The target is a CBS domain-containing protein from Bacillota, and the chain shown may be only one domain of it. CBS domains usually occur in pairs and often bind adenine nucleotides.

Target sequence: MPPVRKVLDLTLPLEACPAVRAEDTLQEAVAVLRAGTGRGQTALLVVDEAGQPVGILTLELVLHAFEPDFVETSTWKLPVFWSTFFDDKCREQVRRKVRDVMQPLETVAALEARDPLPKALHAMASSGLPLLPVVRDGRVIGVLRINELIEAIGKAIG

The binder is a nanobody, a single antibody domain that reaches its target mainly through three loops, CDR1, CDR2 and CDR3. Residues are numbered sequentially along each chain shown, not by an antibody scheme.

Starting nanobody: QVQLAETGGGLVQPGGARTLSCAASESVSSFFTTGWYRQAPGKPRELVAEIFRLGATYYGDSLKGRFTISRDNAANTVNLQMNNLAPEDTALYYCNAKDFRDGDEYDYWGQGTQVTVSS

The site on the target mixes greasy and charged surface. Ala31, Val32 and Ala35 line a helix, with Glu28 and Gln27 nearby. Ala19, Val20 and Arg21 form a strand, Pro18 sits in a loop beside it, and Asp24, Arg39 and Arg95 add charge around the patch. Every structure here is a computer prediction, and each change in binding is a model's estimate from such structures, not a laboratory measurement. Each step edits the working design, which is replaced only when an edit scores better.

The opening step is F100L, in CDR3. Phe100 of the binder rests against the target's Gln27 and Glu28. The edit is inferior by the score, so Phe100 stays. The model gives no trustworthy placement for Leu100, so its contacts can't be read. Leucine is still greasy but lacks the flat aromatic ring, which may be what this spot uses.

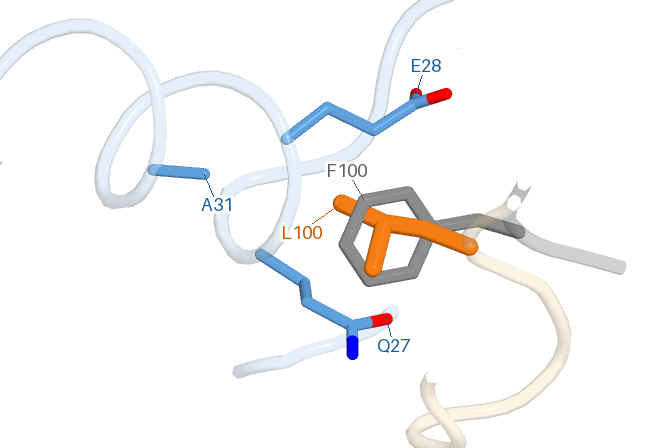
F100L, with the old side chain in gray, the new one in orange and the target's Gln27, Glu28 and Ala31 in blue. Dashes in these pictures mark polar contacts in a single prediction; the text counts only contacts that most of the models share.

The next step keeps an aromatic ring at the same position but enlarges it: F100W. The residue being replaced is again Phe100, against Gln27 and Glu28. By the score, this too is inferior, and the working design is unchanged. Trp100 isn't placed reliably either. Its extra bulk may be more than the spot accommodates.

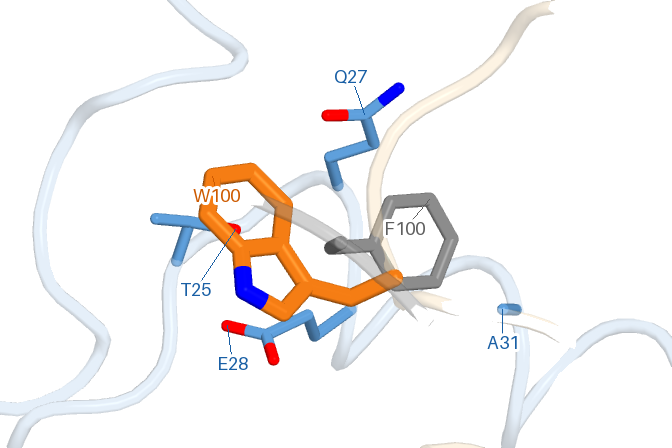
F100W, laid onto the earlier design's pose, near the target's Thr25, Gln27, Glu28 and Ala31.

Step three moves to CDR2 with a pair, L54P/Y58R. Leu54 nestles against the target's Ala19, Val20 and Arg21, while Tyr58 covers Ala35, Gly36 and Arg39 and hydrogen-bonds to Gln41. The pair is far inferior by the score and is dropped. Neither new residue has a dependable pose. Arg58 would bring positive charge towards the target's Arg39, a plausible problem, but the two edits can't be separated.

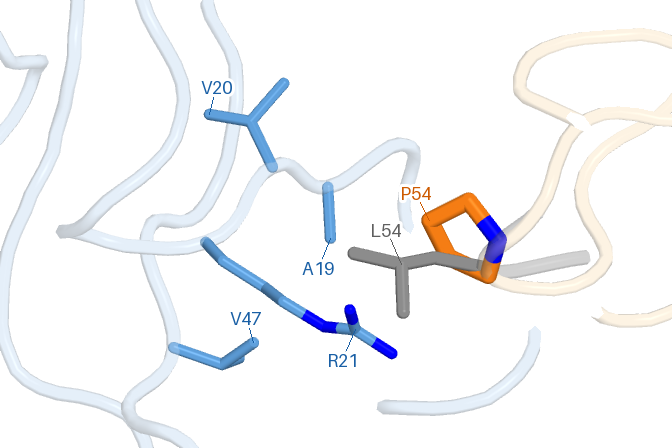
L54P, laid onto the earlier design's pose, near the target's Ala19, Val20, Arg21 and Val47.

In CDR1, F32W replaces Phe32, which lies against Glu28, Ala31 and Val32 on the target's helix. The score rates the edit inferior, and Phe32 is kept. The prediction for Trp32 is too uncertain to yield contacts. Tryptophan is also greasy and aromatic, so its larger size is the likelier difficulty.

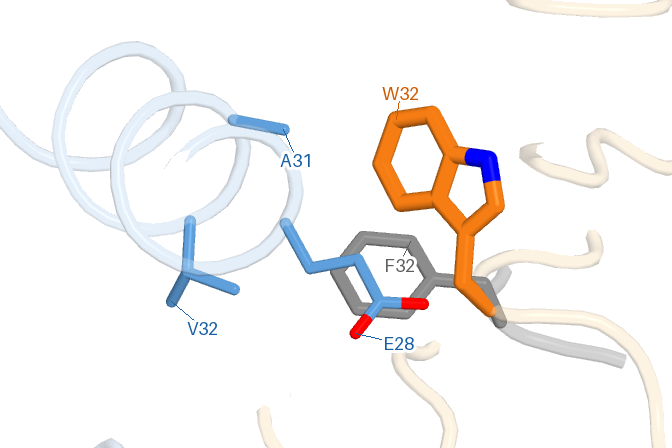
F32W, near the target's Glu28, Ala31 and Val32.

The fifth step, F32Y/F100L, changes both of these phenylalanines: Phe32 on Glu28, Ala31 and Val32, and Phe100 on Gln27 and Glu28. Together they are far inferior by the score, so both phenylalanines remain. No contacts can be read with confidence. F100L already scores worse alone, and Tyr32, which adds a polar hydroxyl, doesn't rescue it; its separate effect is unknown.

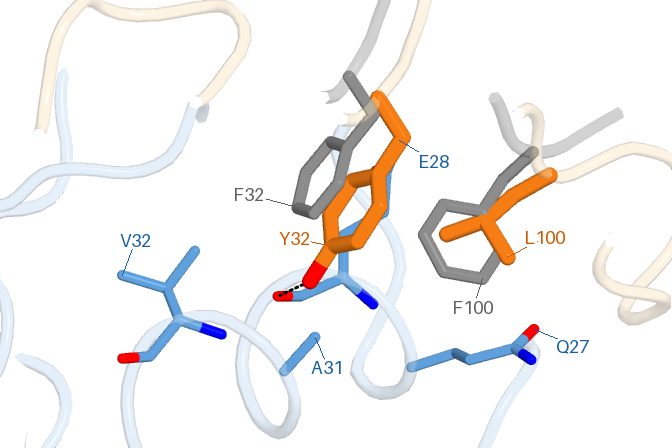
F32Y and F100L, near the target's Gln27, Glu28, Ala31 and Val32.

Step six is L54R, which puts a long, positively charged side chain where Leu54 touches Ala19, Val20 and Arg21. The result is far inferior by the score, and Leu54 stays. Arg54 has no reliable placement. The likely trouble is charge: arginine replaces a greasy contact and arrives close to the target's own Arg21.

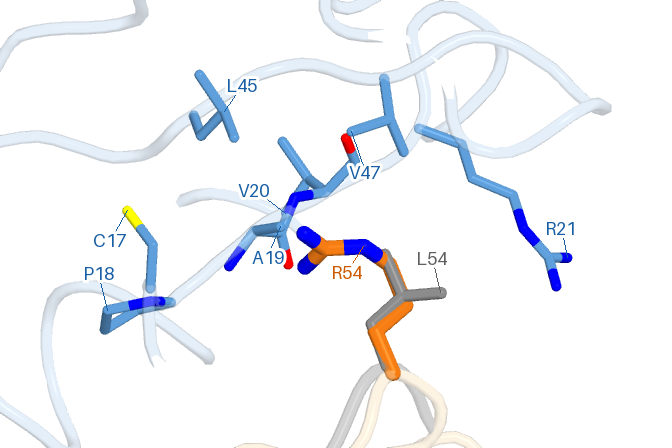
L54R, laid onto the earlier design's pose, near the target's Cys17, Pro18, Ala19, Val20, Arg21, Leu45 and Val47.

F52Y comes next. Phe52, in CDR2, sits on Ala31, Val32 and Ala35, the greasy face of the target's helix. Adding one hydroxyl group to that ring proves far inferior by the score, and the working design keeps phenylalanine. Tyr52's position is not predicted clearly. A polar group probably fits poorly against such a nonpolar surface.

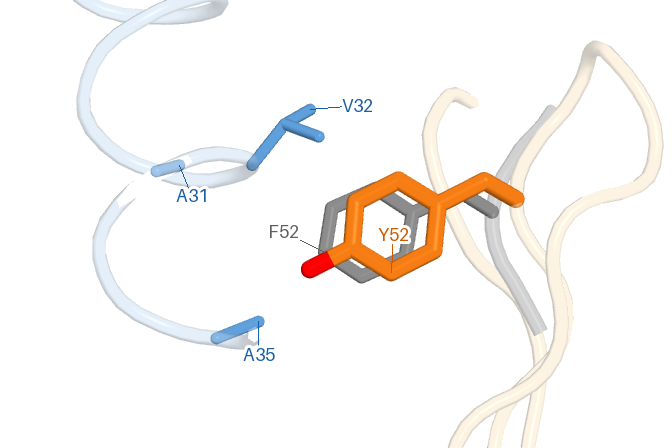
F52Y, near the target's Ala31, Val32 and Ala35.

Back in CDR3, step eight pairs D102N with G103A. Both original residues use their backbones: Asp102 hydrogen-bonds to the target's Arg95, and Gly103 to Gln27. The pair is inferior by the score and is set aside. The new pose is unreliable at both positions. Asn102 gives up a negative charge near Arg95, and Ala103 adds a side chain where there was none; either might matter.

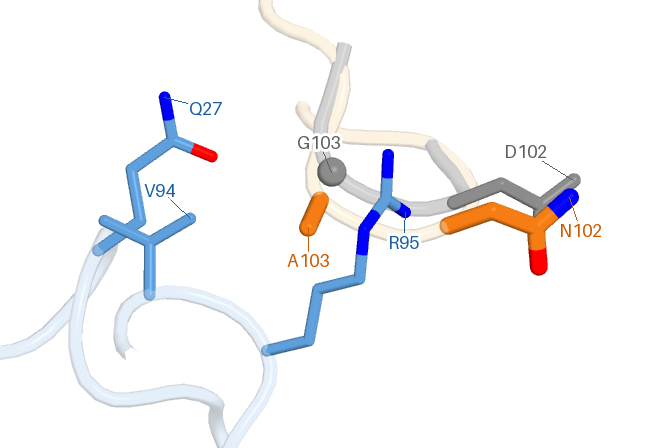
D102N and G103A, near the target's Gln27, Val94 and Arg95.

Position 54 is tested again with L54N, a polar but uncharged replacement for the leucine on Ala19, Val20 and Arg21. It is far inferior by the score, so the leucine survives again. Asn54 has no trustworthy pose. Since this side chain has no charge, losing greasy contact looks costly in itself.

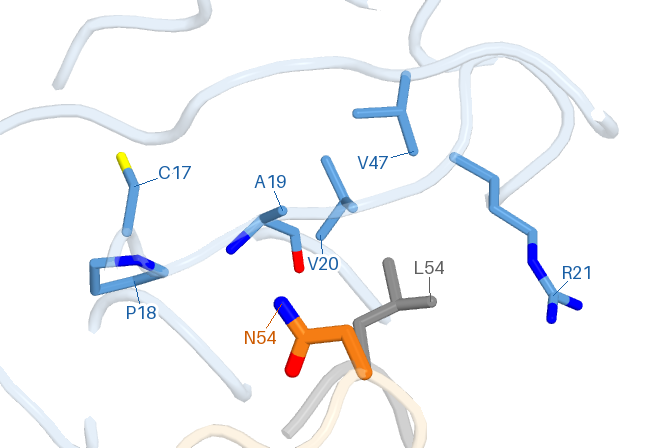
L54N, laid onto the earlier design's pose, near the target's Cys17, Pro18, Ala19, Val20, Arg21 and Val47.

Step ten combines R53H and Y59D in CDR2. Arg53 forms salt bridges with the target's Asp24 and Glu28, but also lies close to Arg21, another positive charge. Tyr59 offers a backbone hydrogen bond to Arg39. This pair is superior by the score and becomes the working design. His53 hydrogen-bonds to Asp24 and rests on it, while Asp59 keeps the backbone bond and adds a salt bridge with Arg39. Phe32 loses its contact with Ala31. Less repulsion near Arg21 and a better charge match at Arg39 may both help, but the shares can't be divided.

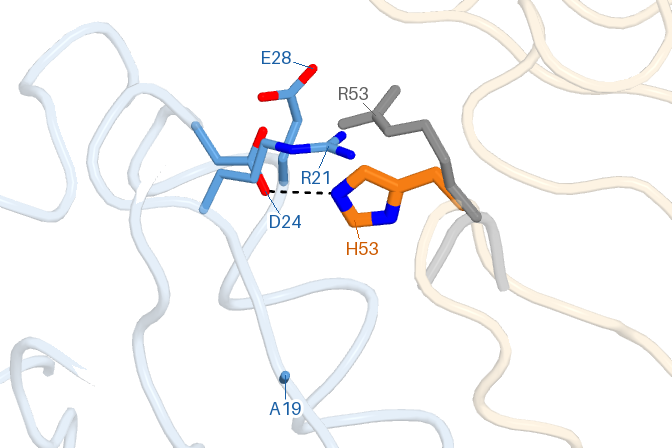
R53H, near the target's Ala19, Arg21, Asp24 and Glu28.

From this new baseline, D102A/G103S revisits the CDR3 tip, where the backbones of Asp102 and Gly103 hydrogen-bond to Arg95 and Gln27. The pair is far inferior by the score and isn't carried forward. No new contacts can be assigned. As with the earlier pair, a negative charge near Arg95 disappears and glycine gains a side chain, so the same two suspects remain.

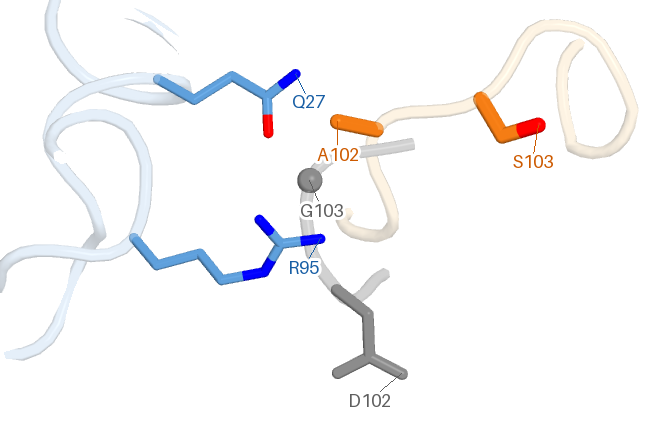
D102A and G103S, laid onto the earlier design's pose, near the target's Gln27 and Arg95.

Step twelve is L54F/G103R. Leu54 still covers Ala19, Val20 and Arg21, and Gly103 still makes its backbone bond to Gln27. By the score the combination is far inferior, and the working design stands. Neither replacement is placed with confidence. Phe54 remains greasy but is bulkier, and Arg103 is much larger than glycine, so size is a reasonable suspect at both positions.

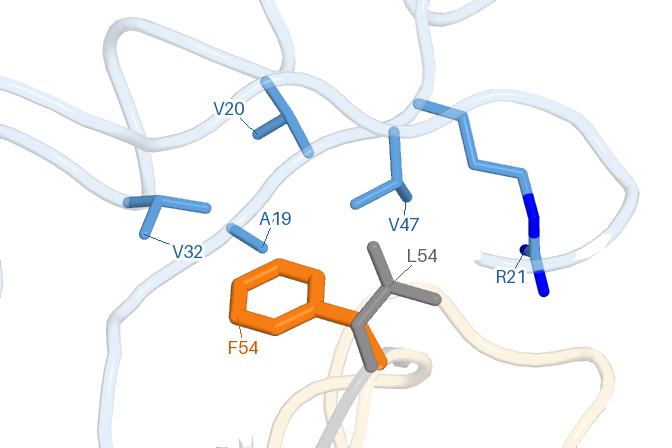
L54F, laid onto the earlier design's pose, near the target's Ala19, Val20, Arg21, Val32 and Val47.

Next comes A56F/E105T. Ala56, in CDR2, makes a small contact with the target's Pro18; Glu105, in CDR3, has no steady contact. The pair is superior by the score, and both edits are carried forward. Phe56 still sits on Pro18, and Thr105 still has no steady partner. Phe52 loses its contact with Ala31, and Asp59 its salt bridge with Arg39. A larger greasy surface against proline may outweigh those losses, though the contribution of E105T is unresolved.

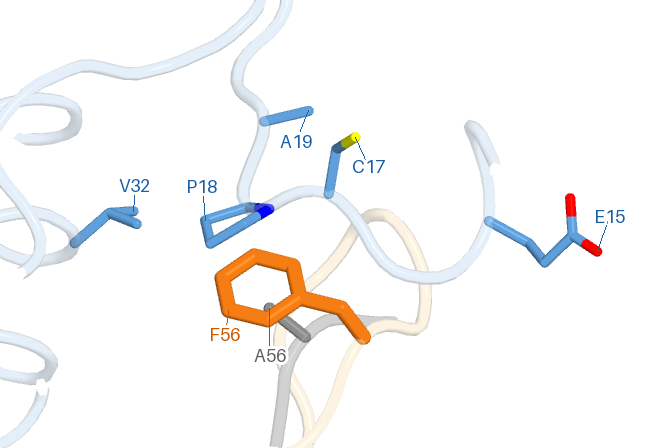
A56F, near the target's Glu15, Cys17, Pro18, Ala19 and Val32.

Y58F/G103D follows. Tyr58 lies over Ala35, Gly36 and Arg39, and Gly103's backbone bonds to Gln27. The outcome is far inferior by the score, so both original residues stay. The model can't settle either new residue. Phe58 loses only a hydroxyl, while Asp103 adds size and charge; the pairing hides which matters more.

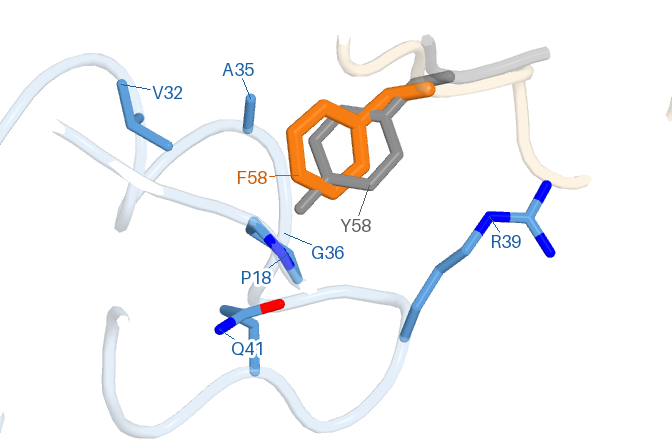
Y58F, near the target's Pro18, Val32, Ala35, Gly36, Arg39 and Gln41.

Step fifteen, F32A/H53R, trims Phe32, which touches Glu28 and Val32, and returns position 53 to arginine in place of the histidine bonded to Asp24. It is inferior by the score, and Phe32 and His53 remain. Here the contacts are readable: Ala32 reaches only Glu28, while Arg53 regains salt bridges with Asp24 and Glu28 along with its closeness to Arg21. Lost greasy surface at position 32 is a likely cost, but the arginine may share the blame.

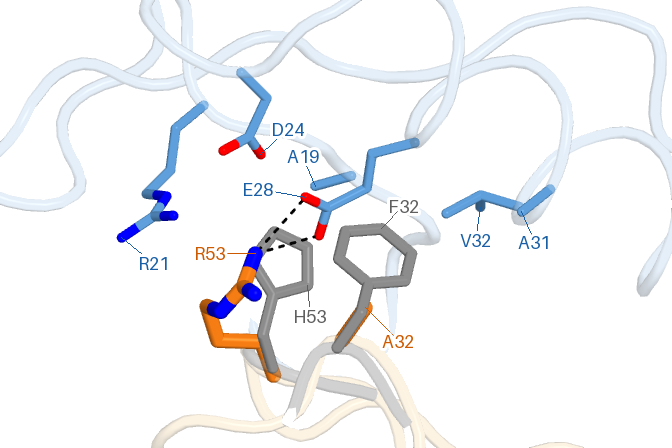
F32A and H53R, near the target's Ala19, Arg21, Asp24, Glu28, Ala31 and Val32.

The last step is D99N, in CDR3, where Asp99 has no steady contact with the target. This single edit is superior by the score and joins the working design. Asn99 makes no steady contact either, but the backbone of neighbouring Arg101 gains a hydrogen bond to Gln27. The edit removes a negative charge, yet the contacts don't show why that should help.

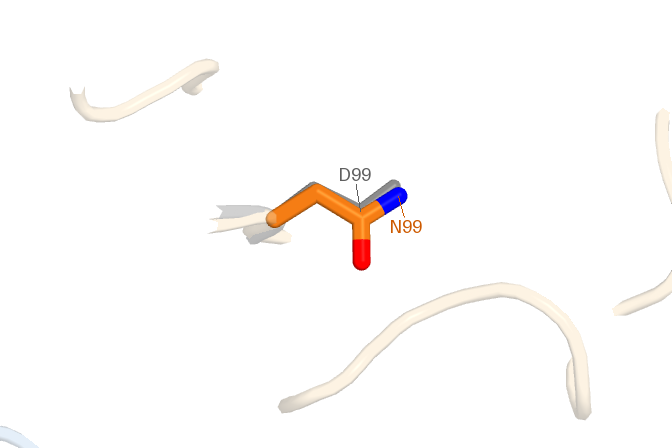
D99N, where no target residue is close enough to be drawn.

The overall best is therefore the design carrying R53H, Y59D, A56F, E105T and D99N, which is far superior to the starting nanobody by the score, with a confidently predicted interface.

Final nanobody: QVQLAETGGGLVQPGGARTLSCAASESVSSFFTTGWYRQAPGKPRELVAEIFHLGFTYDGDSLKGRFTISRDNAANTVNLQMNNLAPEDTALYYCNAKNFRDGDTYDYWGQGTQVTVSS

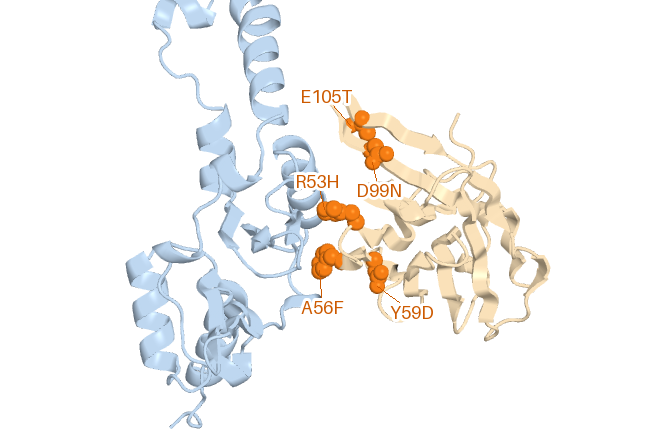
The whole final complex, with the target in pale blue, the binder in pale orange and the side chains that differ from the start as orange spheres.

What the predictions favor on this target is a greasy core with charges matched around it. Phe52 and Phe32 cover the helix at Val32, and at position 52 even one added hydroxyl scores much worse. Position 32 favors phenylalanine over tryptophan; alanine and tyrosine also fail there, but only in pairs. Phe100 outscores both leucine and tryptophan. Leu54 suits the Ala19–Val20 strand: arginine and asparagine each fail alone, while proline and phenylalanine fail only alongside other edits.

Around that core, a large aromatic at position 56 looks promising against Pro18, and Tyr58 is worth keeping over Arg39, though both lessons rest on paired edits. His53 beside Asp24 and an acidic residue at 59 near Arg39 are favored as a pair. At the CDR3 tip, Asp102 and Gly103 are best left alone: every pair that changes Gly103 scores worse, though none isolates it. The things to avoid are polar or charged side chains in the greasy core, oversized rings at positions 32 and 100, and, more tentatively, extra positive charge near Arg21 or Arg39.